# Nanobody variants against archaeal ribonuclease P protein component 1

Target, ribonuclease P protein component 1 from Archaea: MITSRNLVHHEFIGLNVHATSKNNESLNLKGTIIDETKNTIKIEGMDNIERVIPKKGSIFVFEIPNGEKIEIDGDILSIRPEDRIKKRFKKI

Starting nanobody, numbered sequentially along the chain: QLQLVESGGGLVQAGGSMRLSCAASRNVDIVWMGWHRQAPGKQRELVAKIAITTTFYADSVKGRFTISRDNTKNTVYLQMNSLKVEDTAVYYCAALIFSSDPPYWGQGTQVTVSS

Computed backbone of the complex, before any changes:
């Protein structure tokens, strides 16, 4: 079950997210995650447009199944998805 | 719909302090809240914003302004210290909620810093 503690090690594909830039007011994108690379997350919005979001410099606010909203700083996510899922991060 | 209620603006002498407040009209999941400003003849610029925990400040205000958030009241504050004449602007509160892509905007409050 996805929790705030294990989210960083969980598969992101299929989760709802709001991505925003730390320093740029123009990046505010809501969508469902459809792909992830070492340096990027791809989301599909309600307009069915796919957008690729850089991990570094972004803040991601995830919705997990219990309805909780969890913020993750994209700077800590710059790792291959397969490595992130099997690797434990420092406690936040 | 969500309304943002701003307060705290006015006239202040250079070197003085002022605190702005912005309250959301209902309890919603907020992605970030923040302050933008627009001086006469200039484009609107981001001053400060706060996500759930992470803060950002424009370089021009770092060390002088502090943003904080009271989630129990859905309220954001901007403490402005060591004010300069160039801080004179209309300050707008903005908030992005999880259920919406475009942010909501307040009506703006005038801050005037006299020398």
């Amino acid at each position: 079950m996805i929790t705030s503690r294990n989210l960083v090690h969980h598969e992101f594909i299929g989760l709802n997210v709001h991505a925003t830039s730390k320093n740029n007011e123009s990046l505010n994108l809501k969508g469902t995650i459809i792909d992830e690379t070492k340096n990027t997350i791809k989301i599909e919005g309600m307009d069915n447009i796919e957008r690729v979001i850089p991990k570094k410099g972004s803040i991601f606010v995830f919705e997990i199944p219990n309805g909780e909203k969890i913020e993750i700083d994209g700077d800590i996510l710059s790792i291959r998805p397969e490595d992130r899922i099997k690797k434990r991060f420092k406690k936040i | 719909q969500l309304q943002l209620v701003e307060s705290g603006g006015g006239l202040v002498q250079a070197g003085g302090s002022m605190r702005l407040s912005c309250a959301a009209s209902r309890n919603v999941d907020i992605v970030w809240m923040g302050w933008h400003r627009q001086a006469p003849g200039k484009q609107r610029e981001l001053v400060a914003k706060i996500a759930i925990t992470t803060t950002f400040y424009a370089d021009s205000v770092k060390g002088r302004f502090t943003i904080s958030r009271d989630n129990t009241k859905n309220t954001v504050y901007l403490q402005m210290n060591s004010l300069k004449v160039e801080d004179t602007a209309v300050y707008y509160c903005a908030a992005l909620i999880f259920s919406s892509d475009p942010p909501y905007w307040g009506q703006g409050t005038q801050v005037t810093v006299s020398s």

All structures and outcomes described here come from computation, and none has been measured in an experiment.

## CDR3 and target His18

The first variant, S99G/S100E, comes out far ahead of the starting design in the prediction. Binder Ser100 originally makes a backbone hydrogen bond to target His18. That bond now comes from Gly99, while Glu100 only grazes target His18 and Lys30. Glycine allows backbone angles that other residues resist, so it may let CDR3 settle more comfortably against the target strand, although neither replacement is tested alone. Both are carried forward, and this variant becomes the current lead.

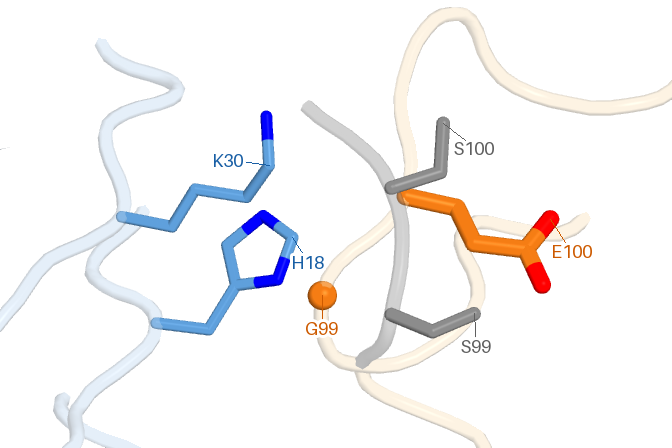
S99G/S100E beside target His18 and Lys30, with old side chains in gray, new ones in orange and target residues in blue. In every panel, a dashed line is a polar contact in that particular model; the text counts only contacts that most of the models share.

D29Q/F98Y falls far behind the current lead in the prediction. Binder Gln29 still rests on target Lys69, but a neutral amide cannot keep the salt bridge that Asp29 makes. In CDR3, Tyr98 retains most of the packing of Phe98 and loses target Glu63. The missing charge, the added hydroxyl or both may be responsible.

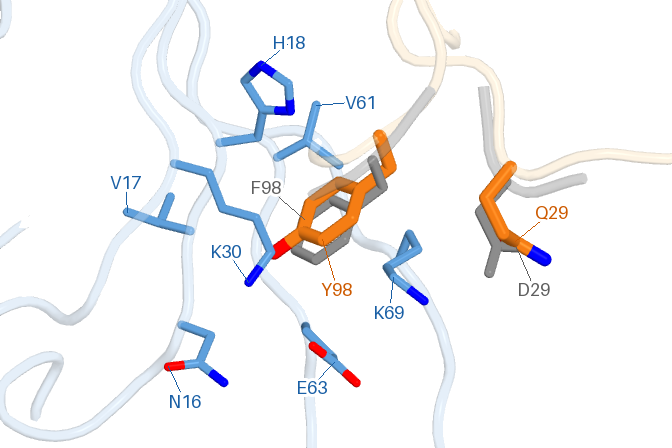
D29Q/F98Y with target Val17, His18, Val61, Glu63 and Lys69.

## CDR2 and the strands around target Glu71

With I52Y/T53L, the prediction puts the design far behind. Both CDR2 positions keep their backbone hydrogen bonds to target Glu71. However, Tyr52 lacks the contact of Ile52 with target Val61, and Leu53 can only pack against Glu71 where the threonine hydroxyl bonds to it. A broad ring may fit poorly in a space suited to a compact, branched side chain.

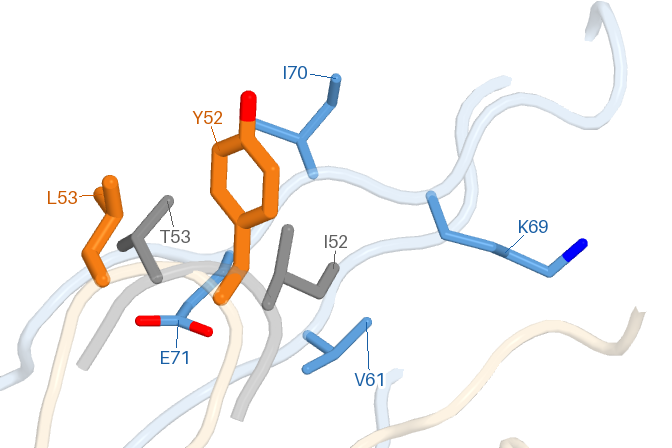
I52Y/T53L near target Val61, Lys69 and Glu71.

F56H/F98Y also comes out far behind. In CDR2, His56 keeps the contact of Phe56 with target Asn23 and adds Lys22, while binder Tyr98 meets the same residues as Phe98. Binder Ile52 slips off target Val61, but the contacts hardly explain so large a drop. Tyr98 is now common to two trailing variants, which suggests, without proving, that a hydroxyl is unwelcome on this ring.

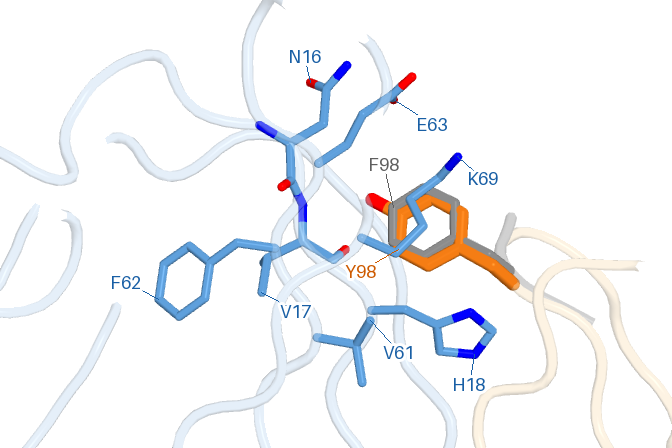
F98Y among target Val17, His18, Val61, Glu63 and Lys69.

The prediction places I52R/T53S far behind the current lead. Binder Arg52 retains the backbone bond to target Glu71 but gives up the packing of isoleucine on Val61 and Glu71. Binder Ser53 and its unchanged neighbor Thr54 lose their hydrogen bonds to that glutamate altogether. Placing a positive charge near an acid yields no salt bridge here, and the loop appears to loosen from the strand.

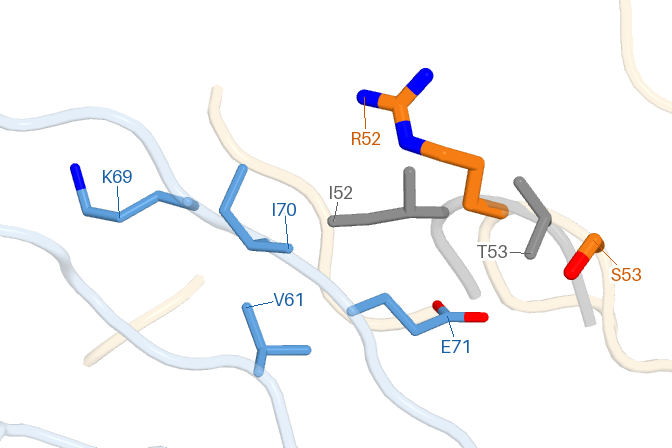
I52R/T53S alongside target Val61, Lys69 and Glu71.

I52E/E100K ends up far behind as well. Binder Glu52 loses the contact with target Val61 and brings a negative charge close to Glu71, while binder Thr54 loses its backbone bond there. In CDR3, Lys100 stays as peripheral as the glutamate it replaces. Repulsion between the carboxylates is a plausible cost, though the charge reversal at position 100 may contribute.

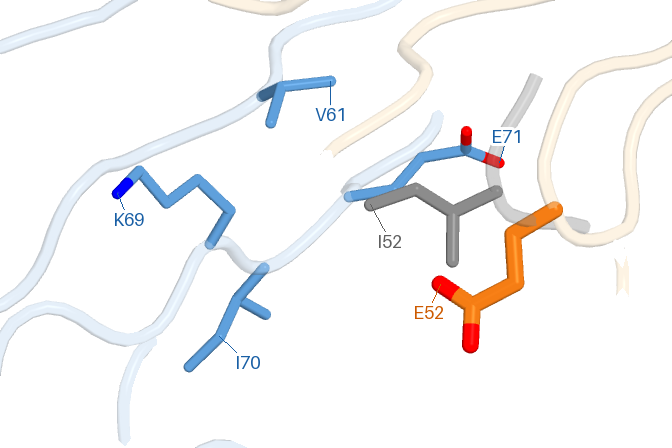
I52E with target Val61, Lys69 and Glu71.

For D29E/T54N, the predicted result is far behind the current lead. Binder Glu29 preserves the salt bridge to target Lys69, and binder Asn54 preserves the hydrogen bonds to Glu71 and the packing on Ile59. What disappears is packing between position 54 and target Lys22, and between binder Ile52 and target Val61. These modest losses leave the size of the effect unexplained.

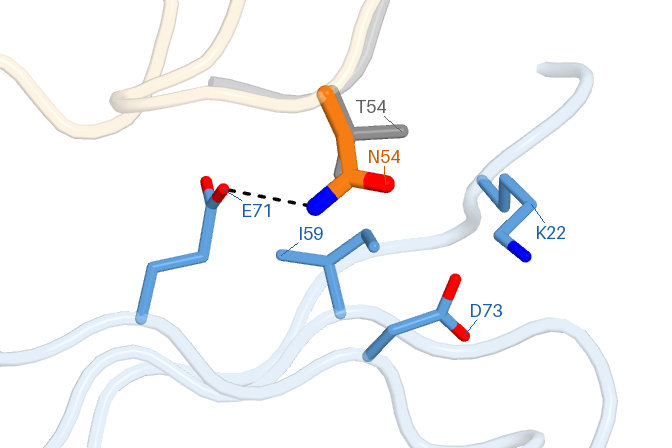
T54N near target Lys22, Ile59, Glu71 and Asp73.

## Nonpolar packing by CDR3 and CDR2

L96I/I97R trails far behind in the prediction. In CDR3, Leu96 lies against target His18 and Asn28, whereas Ile96 scarcely reaches either. Position 97 only brushes His18 before and after. Isoleucine branches closer to the backbone than leucine does, so shape may matter at position 96 even when size is unchanged, although the new charge of Arg97 cannot be excluded as a cause.

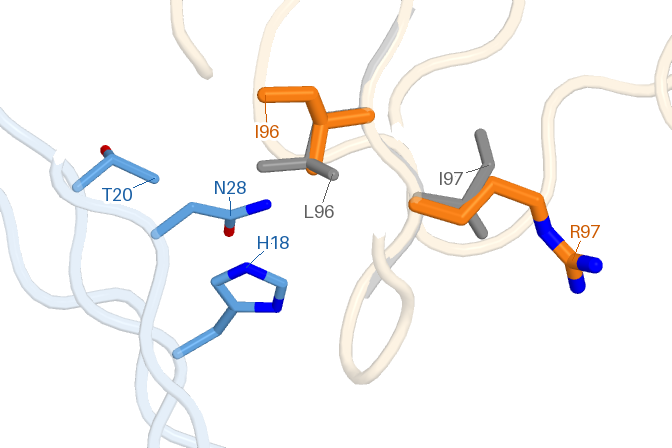
L96I/I97R beside target His18, Thr20 and Asn28.

The variant F56L/F98L comes out far behind, and the prediction finds no reliable placement for it on the target. In the current lead, Phe56 covers target Asn23, and Phe98 spans target Val17, His18, Val61, Glu63 and Lys69. Leucine is still hydrophobic but lacks the flat face of a ring, so it probably cannot cover the same surfaces.

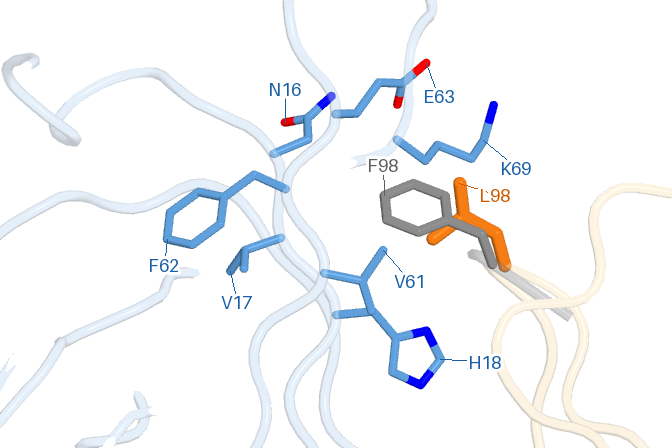
F98L with target Val17, His18, Val61, Glu63 and Lys69.

I52N/E100T lands far behind the current lead. Binder Asn52 keeps the backbone bond and packing with target Glu71 but leaves Val61, which binder Val31 now touches. Thr100, like Glu100, stays at the fringe of the interface. Asparagine is close to isoleucine in size, so its polarity is a reasonable suspect.

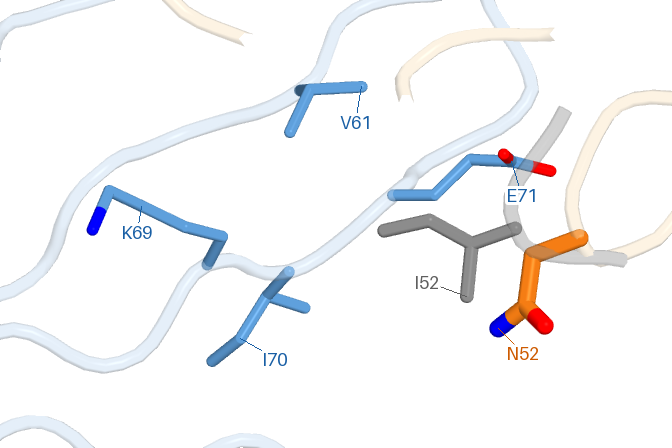
I52N near target Val61, Lys69 and Glu71.

A51Y/F98W is predicted to come out far behind, with no dependable structure for the complex. Binder Ala51 has only slight contact with target Ile59 and Glu71, while binder Phe98 is already well surrounded. Both replacements add bulk, making crowding possible, but there are no trustworthy new contacts to confirm it.

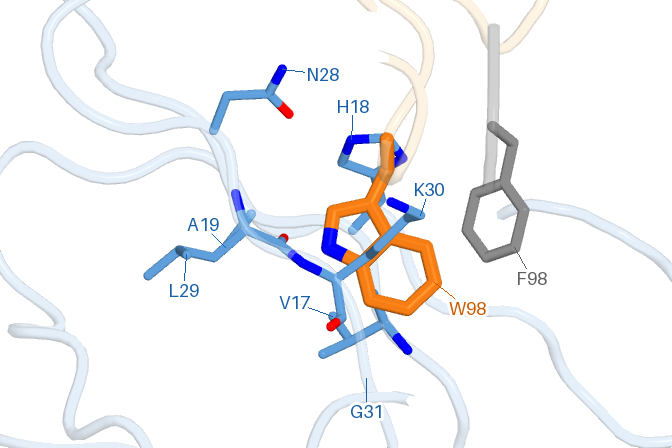
F98W, laid onto the earlier design's pose, with target Val17, His18, Asn28 and Lys30.

A51G/T53R comes out ahead in the prediction. Binder Gly51, like the alanine, has little contact with the target. Arg53 keeps the backbone bond to target Glu71, loses the side-chain bond of threonine and forms no salt bridge. Nearby packing shifts: binder Ile52 moves from target Val61 to Lys69, binder Val31 picks up Val61, binder Thr54 trades Ile59 for Glu71, and binder Trp32 eases off target Thr20. Glycine may let CDR2 reseat itself, or arginine may offer a longer-range attraction to the glutamate. Both replacements join S99G/S100E in the new current lead.

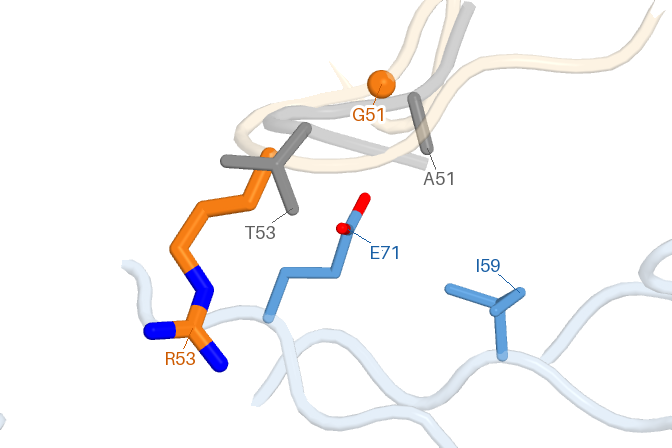
A51G/T53R beside target Ile59 and Glu71.

## CDR1, CDR2 and the target loop from Lys22 to Glu25

Against this lead, W32L/I97V falls far behind, and its position on the target cannot be predicted with confidence. In the current lead, Trp32 of CDR1 only skims target Thr20 and Glu25, and Ile97 of CDR3 only skims His18. Such light contacts do not explain the result. One or both side chains may instead support the shape of the binder's own loops.

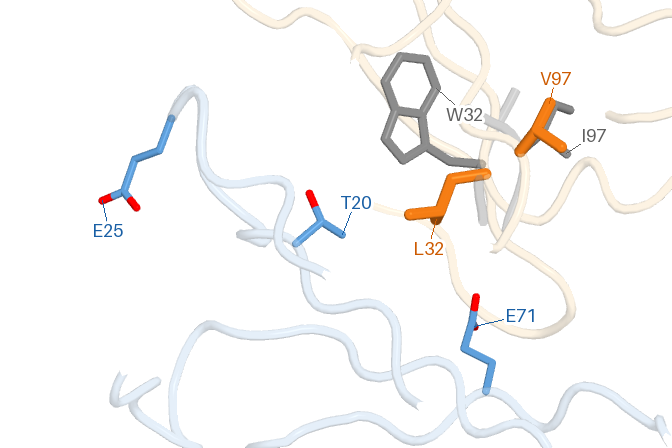
W32L/I97V with target Thr20, Glu25 and Glu71.

I52Y/F56Y likewise finishes far behind, without a credible predicted complex. The replaced binder residues both supply packing, Ile52 on target Lys69 and Glu71, and Phe56 on target Asn23. Tyr52 has now fared poorly with two different partners, consistent with a site that disfavors a large ring.

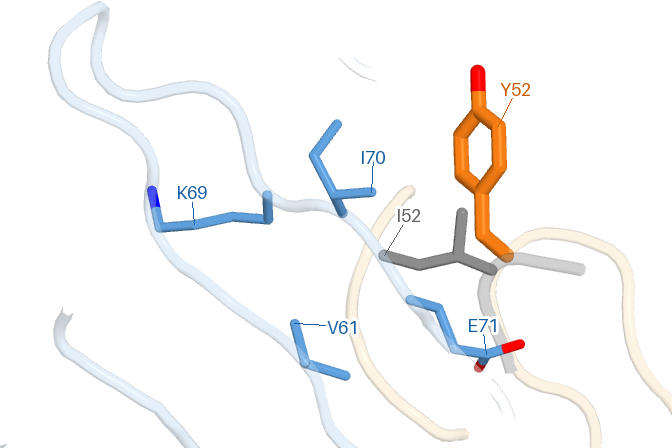
I52Y, superimposed on the earlier design's pose, with target Val61, Lys69 and Glu71.

The prediction puts V31L/T54Y behind the current lead. In CDR1, Leu31 meets target His18 and Val61 just as valine does. Binder Tyr54 spreads over target Lys22, Ile59 and Glu71 but forfeits the backbone and side-chain hydrogen bonds of Thr54 to Glu71. Binder Ile52 and Phe98 also lose target Lys69 and Val17, respectively. The wider packing of tyrosine apparently does not repay these losses.

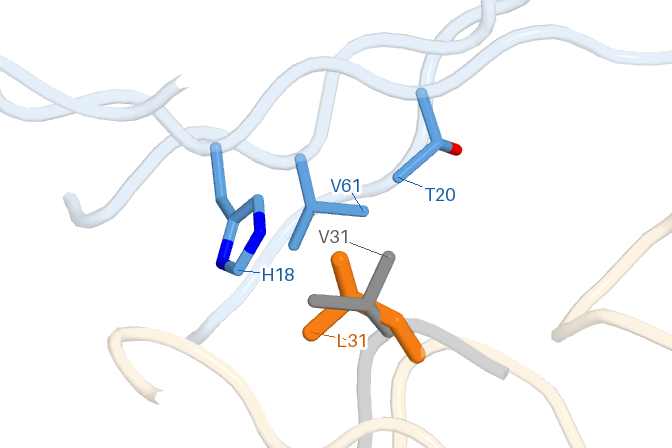
V31L next to target His18, Thr20 and Val61.

I52N/F56Y comes out behind in the prediction. Binder Tyr56 adds a hydrogen bond to the backbone of target Asn23, while binder Asn52 holds on to Glu71 but loses the packing on Lys69. This variant differs from I52Y/F56Y only at position 52 and trails by less, so asparagine seems better tolerated there than tyrosine. Whether Tyr56 would help alone remains open.

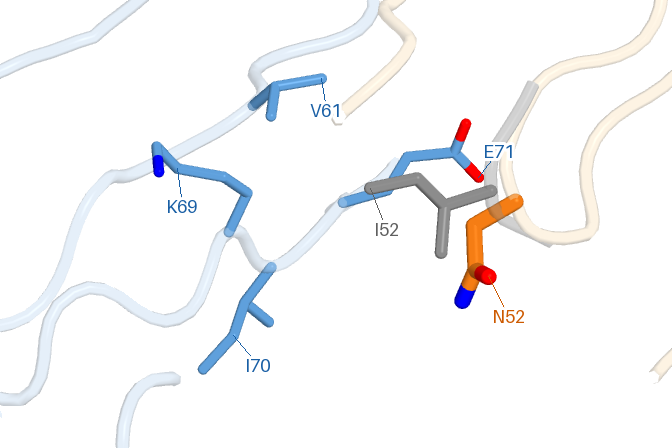
I52N alongside target Val61, Lys69 and Glu71.

## The surfaces at target His18 and Lys69

With R53K/L96H, the design drops far behind the current lead. Binder Lys53 keeps the backbone bond to target Glu71 and adds packing and another hydrogen bond there. Binder His96 rests on target Asn28 and loses the contact that Leu96 makes with His18. Since position 53 gains contacts, as do binder Trp32 and Lys49, the loss of leucine is the likelier cause, in keeping with the Ile96 variant.

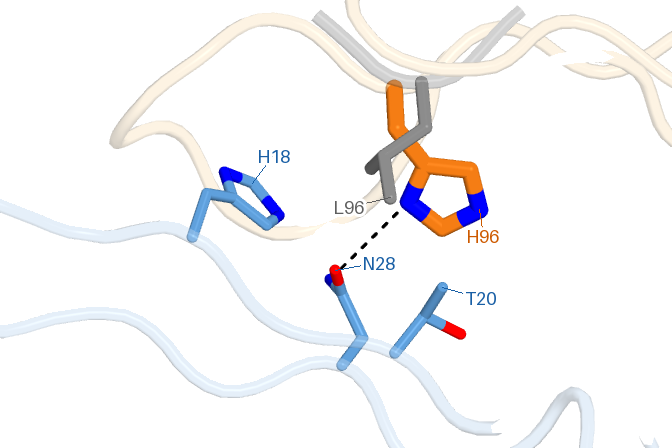
L96H near target His18, Thr20 and Asn28.

D29Y/I52R comes out far behind in the prediction. Binder Tyr29 lies against target Val61 and Lys69 but cannot form the salt bridge of aspartate, and binder Arg52 lacks the packing of isoleucine on Lys69. Farther away, binder framework residue His36 loses its hydrogen bond and packing with target Glu25. Disturbing the two partners of Lys69 may therefore shift the nanobody as a whole.

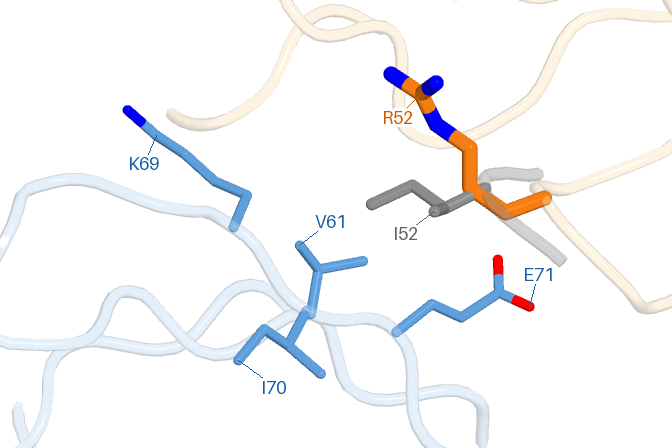
I52R with target Val61, Lys69 and Glu71.

## The interface as a whole

The best design of the series carries A51G/T53R/S99G/S100E. It comes out far ahead of the start, and its interface is predicted with confidence.

Its sequence: QLQLVESGGGLVQAGGSMRLSCAASRNVDIVWMGWHRQAPGKQRELVAKIGIRTTFYADSVKGRFTISRDNTKNTVYLQMNSLKVEDTAVYYCAALIFGEDPPYWGQGTQVTVSS

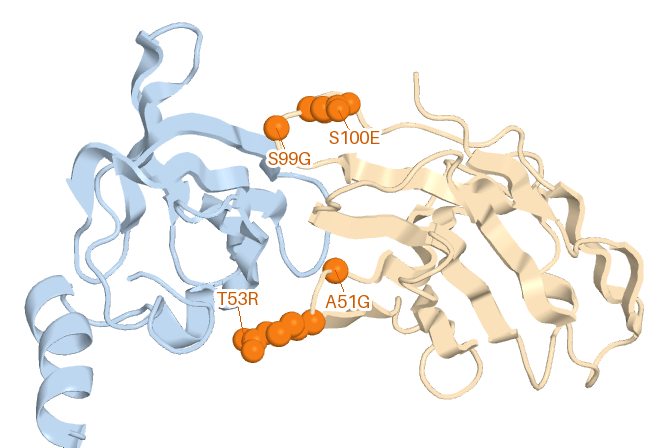
The whole final complex, with the target in pale blue, the binder in pale orange and side chains that differ from the start as orange spheres.

The predictions favor a binder that holds the target's strands through backbone hydrogen bonds, from binder positions 52 to 54 to target Glu71 and from binder Gly99 to target His18. Nonpolar side chains of particular shapes fill in around these bonds. Phe98 covers the target patch that includes Val17, His18, Val61 and Lys69, Leu96 and Val31 lie against target His18, and Ile52 meets target Lys69 and Glu71. Gly99 with Glu100, and Gly51 with Arg53, are favored as pairs, with the share of each residue unknown.

The favored polar contacts are a salt bridge from binder Asp29 to target Lys69 and a bond from the small hydroxyl side chain of binder Thr54 to target Glu71. Binder His36, Lys49 and Phe56 engage the target from Ser21 to Glu25, and binder Asp101 bonds to target Asn28, though of these four only Phe56 is varied.

Because every replacement comes with a partner, the cautions are inferences. The predictions disfavor charged, polar or aromatic residues at binder position 52, tyrosine, leucine or tryptophan at 98, and isoleucine or histidine at 96. They also argue against removing the negative charge at 29, shrinking Trp32, or trading the hydrogen bonds between CDR2 and target Glu71 for extra bulk.